Minibinder mutants against an archaeal DUF655 protein

The target was a DUF655 domain-containing protein from Archaea.

Target sequence: MRERRFHREPREKLLEEFVYILDYLPYGYGAGMRRGYSSRPTAQAIGEKYFTLLELRLIEGLELKIGEKLPLIGGLESQLLKVSKRLTYDELTATARAELPNIIRIIVEQREKEFVEFFNEAQPLTTKMHSLELLYGIGKKTLWKILNERKRKKFTSFQDIRERTKIDPVKLIVERIIEELSKEQKHYLFVKPYRRRPYF

Starting binder sequence: MSEEVKELLKMIEEEFDEEVKEIIKEILKELPEDEAEEFAKMVKEGEYGGFHAAIDLRSKATGKTKELAEKLIKALEEMYRRRR

All structures and binding outcomes here came from computational prediction, and none from measurement.

The first mutant was R84L. Arg84, at the binder's C-terminus, formed a salt bridge with target Glu48 and lay near the like charge of target Lys69. The mutation was predicted to be strongly deleterious, and the starting design remained the baseline. The mutant could not be placed on the target with confidence. Leucine cannot form a salt bridge, so the pairing with Glu48 probably mattered more than any repulsion from Lys69.

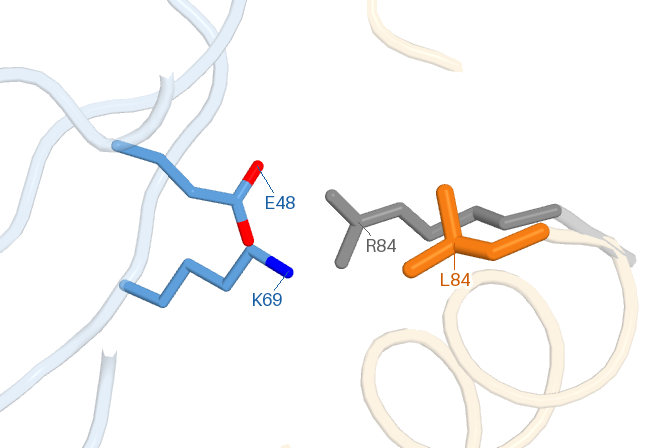
R84L laid onto the baseline's pose near target Glu48 and Lys69, with the old side chain in gray, the new one in orange and target residues in blue. Throughout, dashed lines are the polar contacts of just the one model drawn; a bond that most other predictions lack is treated as absent in the text.

H52W changed a histidine in the binder's fourth helix that rested against target Leu76 and Leu80. This was predicted to be strongly beneficial, and the mutant became the baseline. Trp52 kept those contacts, extended to target Leu70, Pro71, Glu77 and Leu81, and formed a hydrogen bond to the backbone of Pro71, although binder Ile55 lost contact with Leu70. The large indole ring likely filled this leucine-rich patch better than the smaller, more polar histidine.

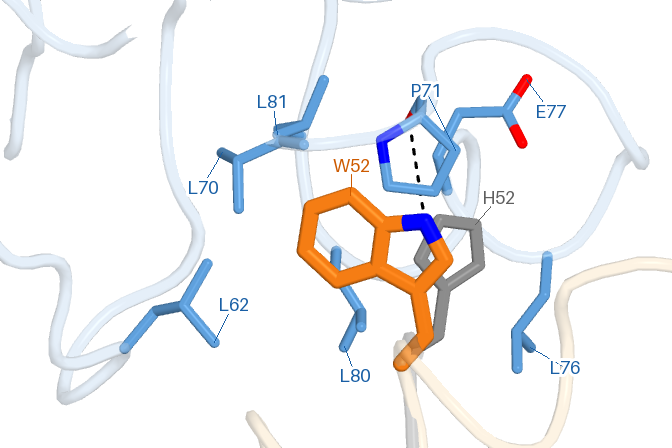
H52W with target Leu62, Leu70, Pro71, Leu76, Glu77, Leu80 and Leu81.

Y48K replaced a tyrosine in a binder loop, where it lay against target Phe18, Pro71 and Ile73. The prediction was that the mutation was deleterious, so Tyr48 stayed. The lysine still reached Phe18 and Pro71 but no longer touched Ile73. A flexible, charged chain was probably a poorer cover for these nonpolar residues than a flat aromatic ring.

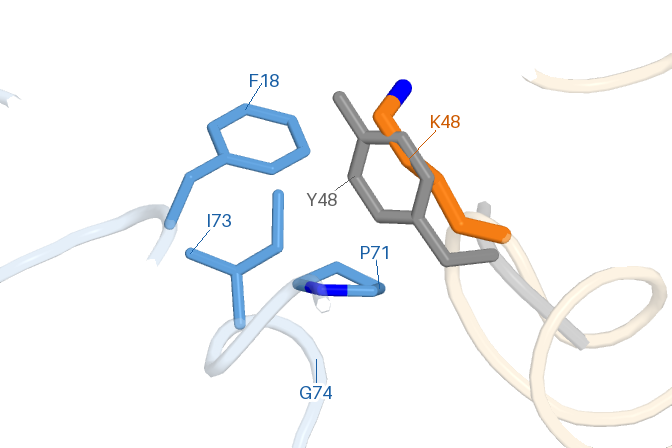
Y48K with target Phe18, Pro71, Ile73 and Gly74.

In E47A, the residue changed was the neighboring loop glutamate of the binder, which only grazed target Gly74. The change was predicted to be neutral and was not carried forward. Alanine made the same marginal contact, suggesting that the glutamate side chain contributed little to the interface.

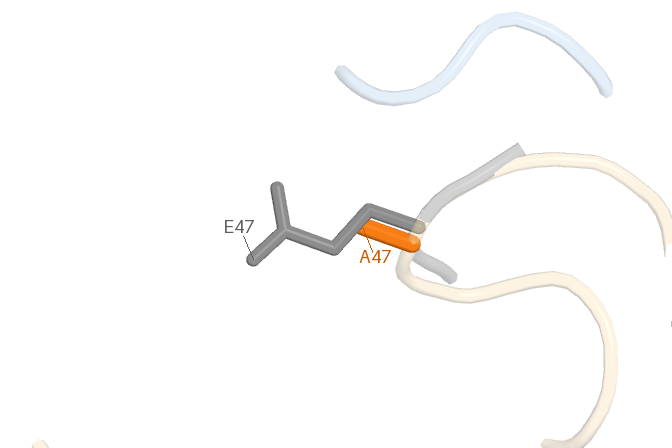
E47A, with no target residue near enough to be drawn.

R58E reversed a charge in the binder's fourth helix. Arg58 formed a salt bridge with target Glu68, hydrogen-bonded to the backbone of target Glu63, and lay against target Lys65 despite their shared positive charge. A strongly deleterious effect was predicted, leaving the baseline unchanged. No reliable binding mode emerged. Glutamate might have complemented Lys65, but it would repel Glu68 and could not donate a hydrogen bond to the backbone, and those costs presumably dominated.

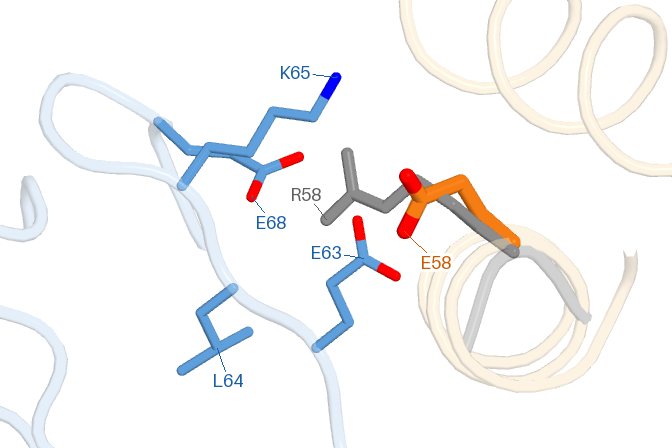
R58E laid onto the baseline's pose, with target Glu63, Leu64, Lys65 and Glu68.

The next position in that helix was altered in S59H. Binder Ser59 sat against target Leu62 and Glu63 and formed a hydrogen bond to the Glu63 backbone. Histidine was predicted to be strongly deleterious here and was dropped. The mutant's placement on the target was uncertain, so no new contacts could be trusted. Because serine lay so close to the target's main chain, there may have been no room for a ring.

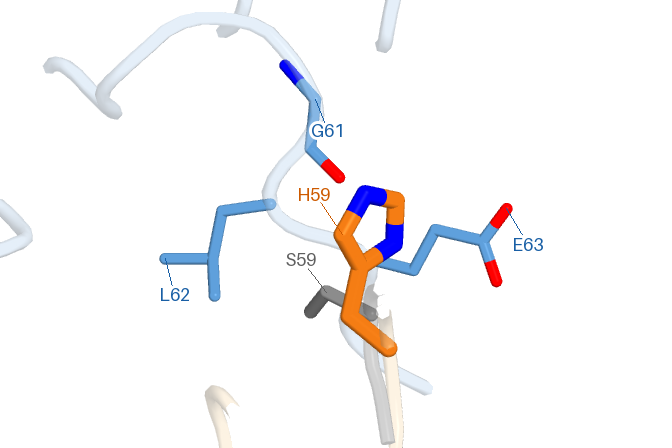
S59H with target Gly61, Leu62 and Glu63.

R58Y put an aromatic residue in place of the binder arginine that engaged target Glu68, Lys65 and the Glu63 backbone. This mutation was also predicted to be strongly deleterious, and Arg58 was retained. Again there was no dependable model of the complex. Tyrosine, unlike glutamate, added no negative charge, so repulsion alone could not account for both results. The likelier common cause was the loss of arginine's salt bridge and backbone hydrogen bond.

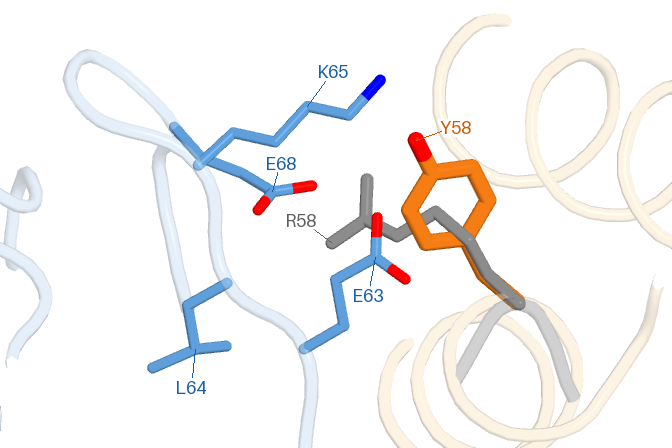
R58Y laid onto the baseline's pose, with target Glu63, Leu64, Lys65 and Glu68.

Y48N exchanged the binder tyrosine that covered target Phe18, Pro71 and Ile73 for a small polar residue. It was predicted to be deleterious and was not kept. Asn48 touched Pro71 and gained a hydrogen bond to the backbone of Ile73, but gave up the packing against Phe18 and Ile73. Together with the lysine mutant, this suggested that broad nonpolar coverage was worth more at this position than an added polar contact.

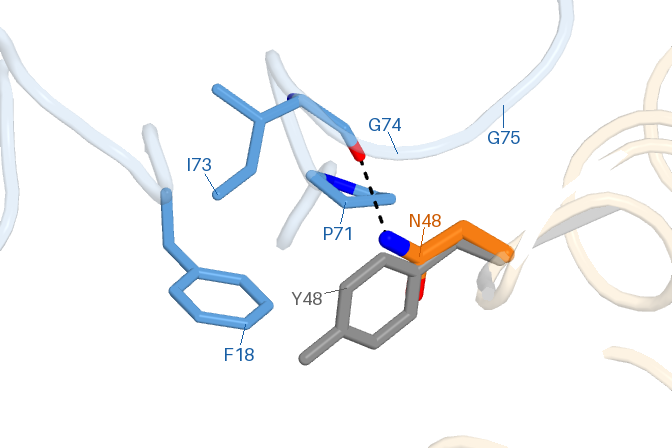
Y48N with target Phe18, Pro71, Ile73, Gly74 and Gly75.

E45L concerned a binder loop glutamate that leaned on target Leu76. The predicted effect was neutral, and the baseline kept Glu45. Leucine touched Leu76 as well and picked up no other partner. A more hydrophobic side chain apparently offered little when it buried nothing new.

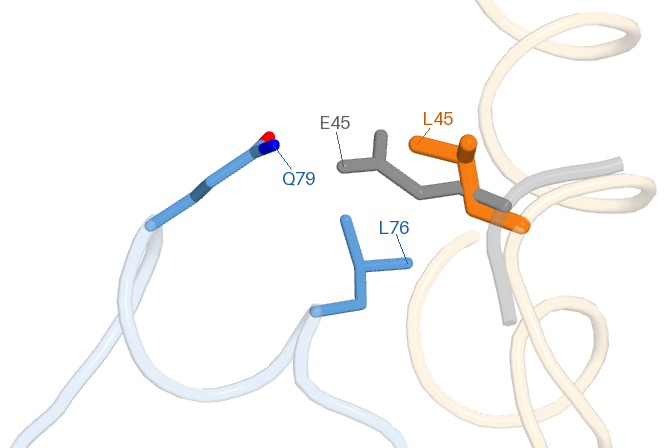
E45L with target Leu76 and Gln79.

S59K placed a long, positive side chain where binder Ser59 had met target Leu62 and Glu63 and bonded to the latter's backbone. The mutation was predicted to be strongly deleterious, so the serine remained. The mutant had no well-defined position on the target. Lysine could in principle have paired with the Glu63 side chain, but as with histidine, its size probably prevented the close approach that serine allowed.

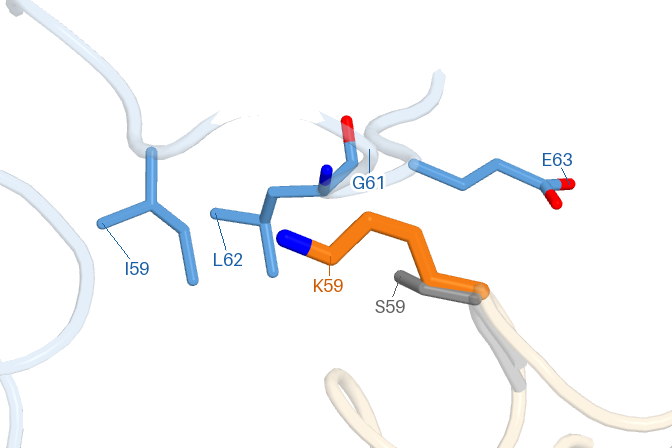
S59K laid onto the baseline's pose, with target Ile59, Gly61, Leu62 and Glu63.

D56L changed an aspartate one helical turn from binder Trp52 that made only faint contact with target Leu80. This one was predicted to be beneficial, and it joined H52W in the baseline. Leu56 nestled against target Leu62 and Leu80, and elsewhere binder Glu77 gained a hydrogen bond to the backbone of target Lys69. The mutation likely helped by removing a charge from beside the target's leucines and extending the hydrophobic contact around Trp52.

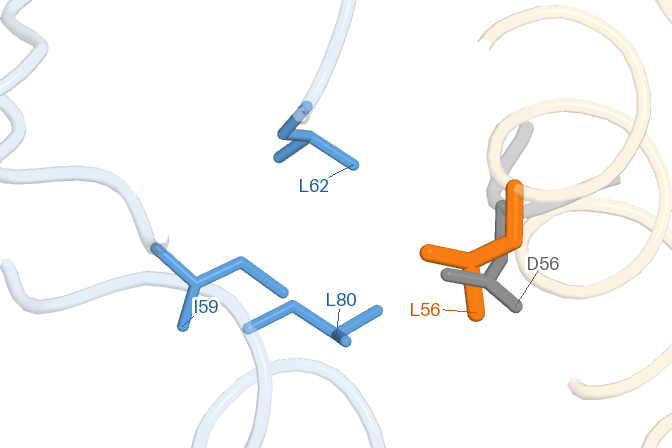
D56L with target Ile59, Leu62 and Leu80.

S59N was a more conservative replacement of the binder serine beside target Leu62 and Glu63. It too was predicted to be strongly deleterious and was set aside. Asn59 kept the contact with Glu63 and the hydrogen bond to its backbone, but lost Leu62. Although binder Trp52 now reached target Leu62, binder Ile55 lost that residue, binder Phe51 lost target Leu70, and the salt bridge between binder Lys66 and target Glu63 disappeared. Preserving the hydrogen bond was therefore not enough. Histidine, lysine and asparagine are all larger than serine, which pointed to a tight space where extra bulk disturbed the surrounding interface.

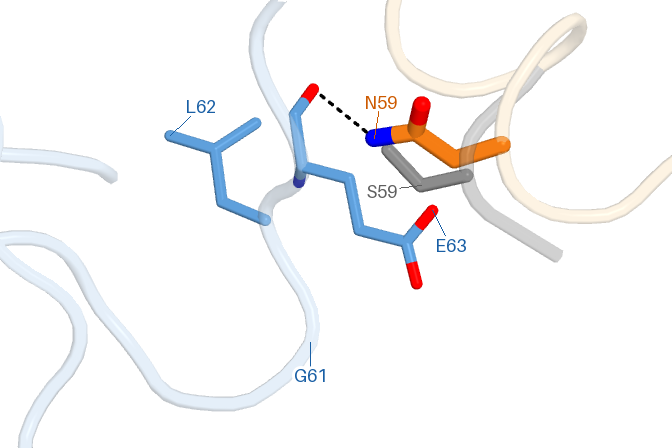
S59N with target Gly61, Leu62 and Glu63.

W52F substituted a smaller aromatic ring for the binder tryptophan, which in this baseline contacted target Leu70, Pro71, Leu76, Glu77, Leu80 and Leu81. Phenylalanine was predicted to be deleterious, and Trp52 stayed. Phe52 held on to Pro71, Leu76, Glu77 and Leu80 but fell short of Leu70 and Leu81. Histidine had missed these residues as well, so the patch seemed to need the full reach of the indole.

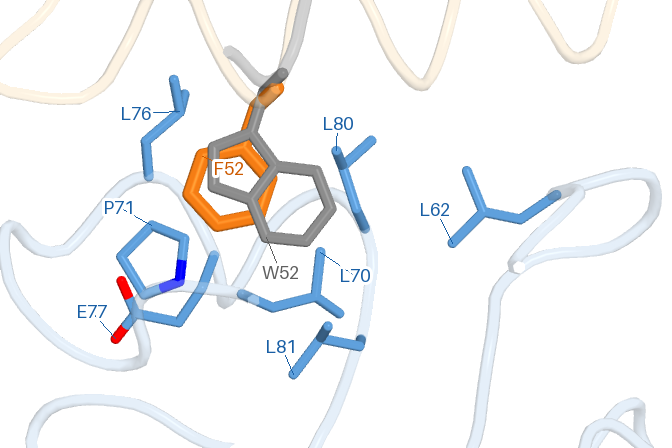
W52F with target Leu62, Leu70, Pro71, Leu76, Glu77, Leu80 and Leu81.

F51W enlarged the adjacent aromatic residue of the binder, which lay against target Leu70 and Pro71. A beneficial effect was predicted, and the mutation was added to the baseline. Trp51 kept Pro71 and traded Leu70 for target Phe18 and Lys69. Binder Trp52 gained target Leu62 and recovered its hydrogen bond to the Pro71 backbone, which had been absent from the previous baseline's model. Binder Ile55 lost target Leu62 and binder Glu77 lost its bond to the Lys69 backbone, while binder Glu70 was no longer near the like charge of target Glu68. The wider ring probably covered the target's strands better, though the accompanying shifts may have contributed.

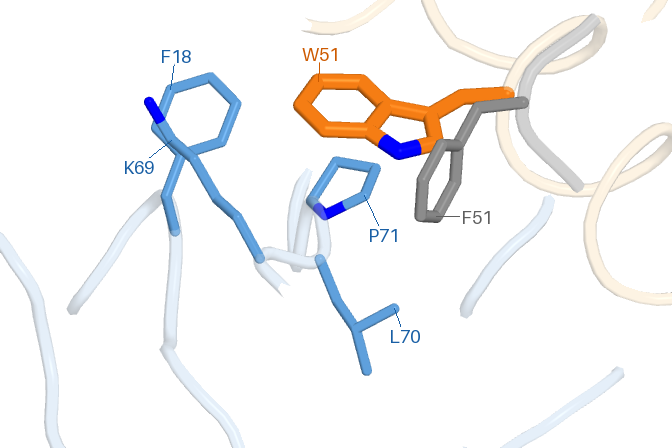
F51W with target Phe18, Lys69, Leu70 and Pro71.

E77D shortened a glutamate in the binder's fifth helix that now only brushed target Lys69. The mutation was predicted to be deleterious and was not adopted. Aspartate had the same charge and made similarly slight contact, so the contacts did not explain the result. One possibility was aspartate's lower tendency to form a helix.

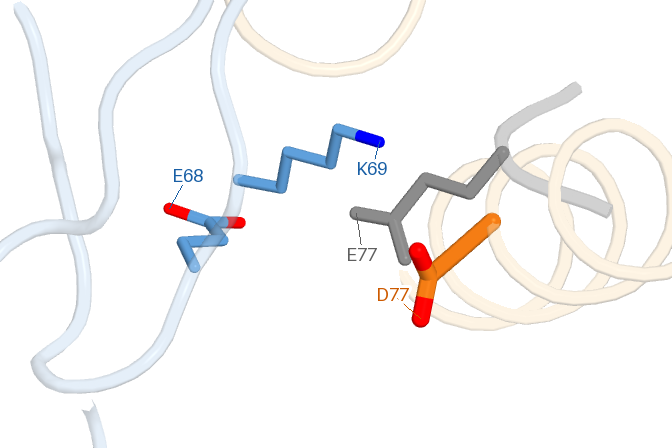
E77D with target Glu68 and Lys69.

The best design combined H52W, D56L and F51W. It had a confidently modelled interface and was predicted to be a large improvement over the starting design.

Final binder sequence: MSEEVKELLKMIEEEFDEEVKEIIKEILKELPEDEAEEFAKMVKEGEYGGWWAAILLRSKATGKTKELAEKLIKALEEMYRRRR

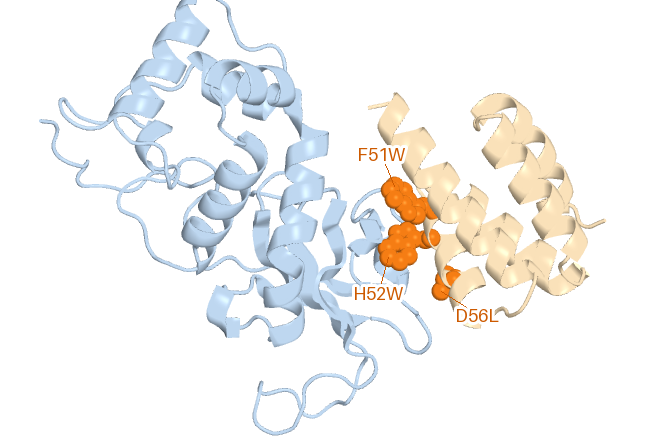
The final complex, with the target in pale blue, the binder in pale orange and the side chains that differ from the start as orange spheres.

Overall, the predictions favored large nonpolar side chains over the target's hydrophobic surface. On the binder, that meant tryptophan at 52 against target Pro71 and the surrounding leucines, tryptophan at 51 and tyrosine at 48 against target Phe18 and Pro71, and leucine at 56 against target Leu62 and Leu80. Around this core they favored arginine at 58 for target Glu68 and the Glu63 backbone, a small serine at 59 beside that same backbone, and arginine at 84 for target Glu48. Binder Lys66 and Glu70 formed salt bridges with target Glu63 and Lys65 in the final model, but were never mutated. The changes tried at binder positions 45 and 47 made little difference. The predictions argued against enlarging Ser59, replacing either of those arginines, using a smaller ring at 52, swapping Tyr48 for a polar nonaromatic residue, or shortening binder Glu77.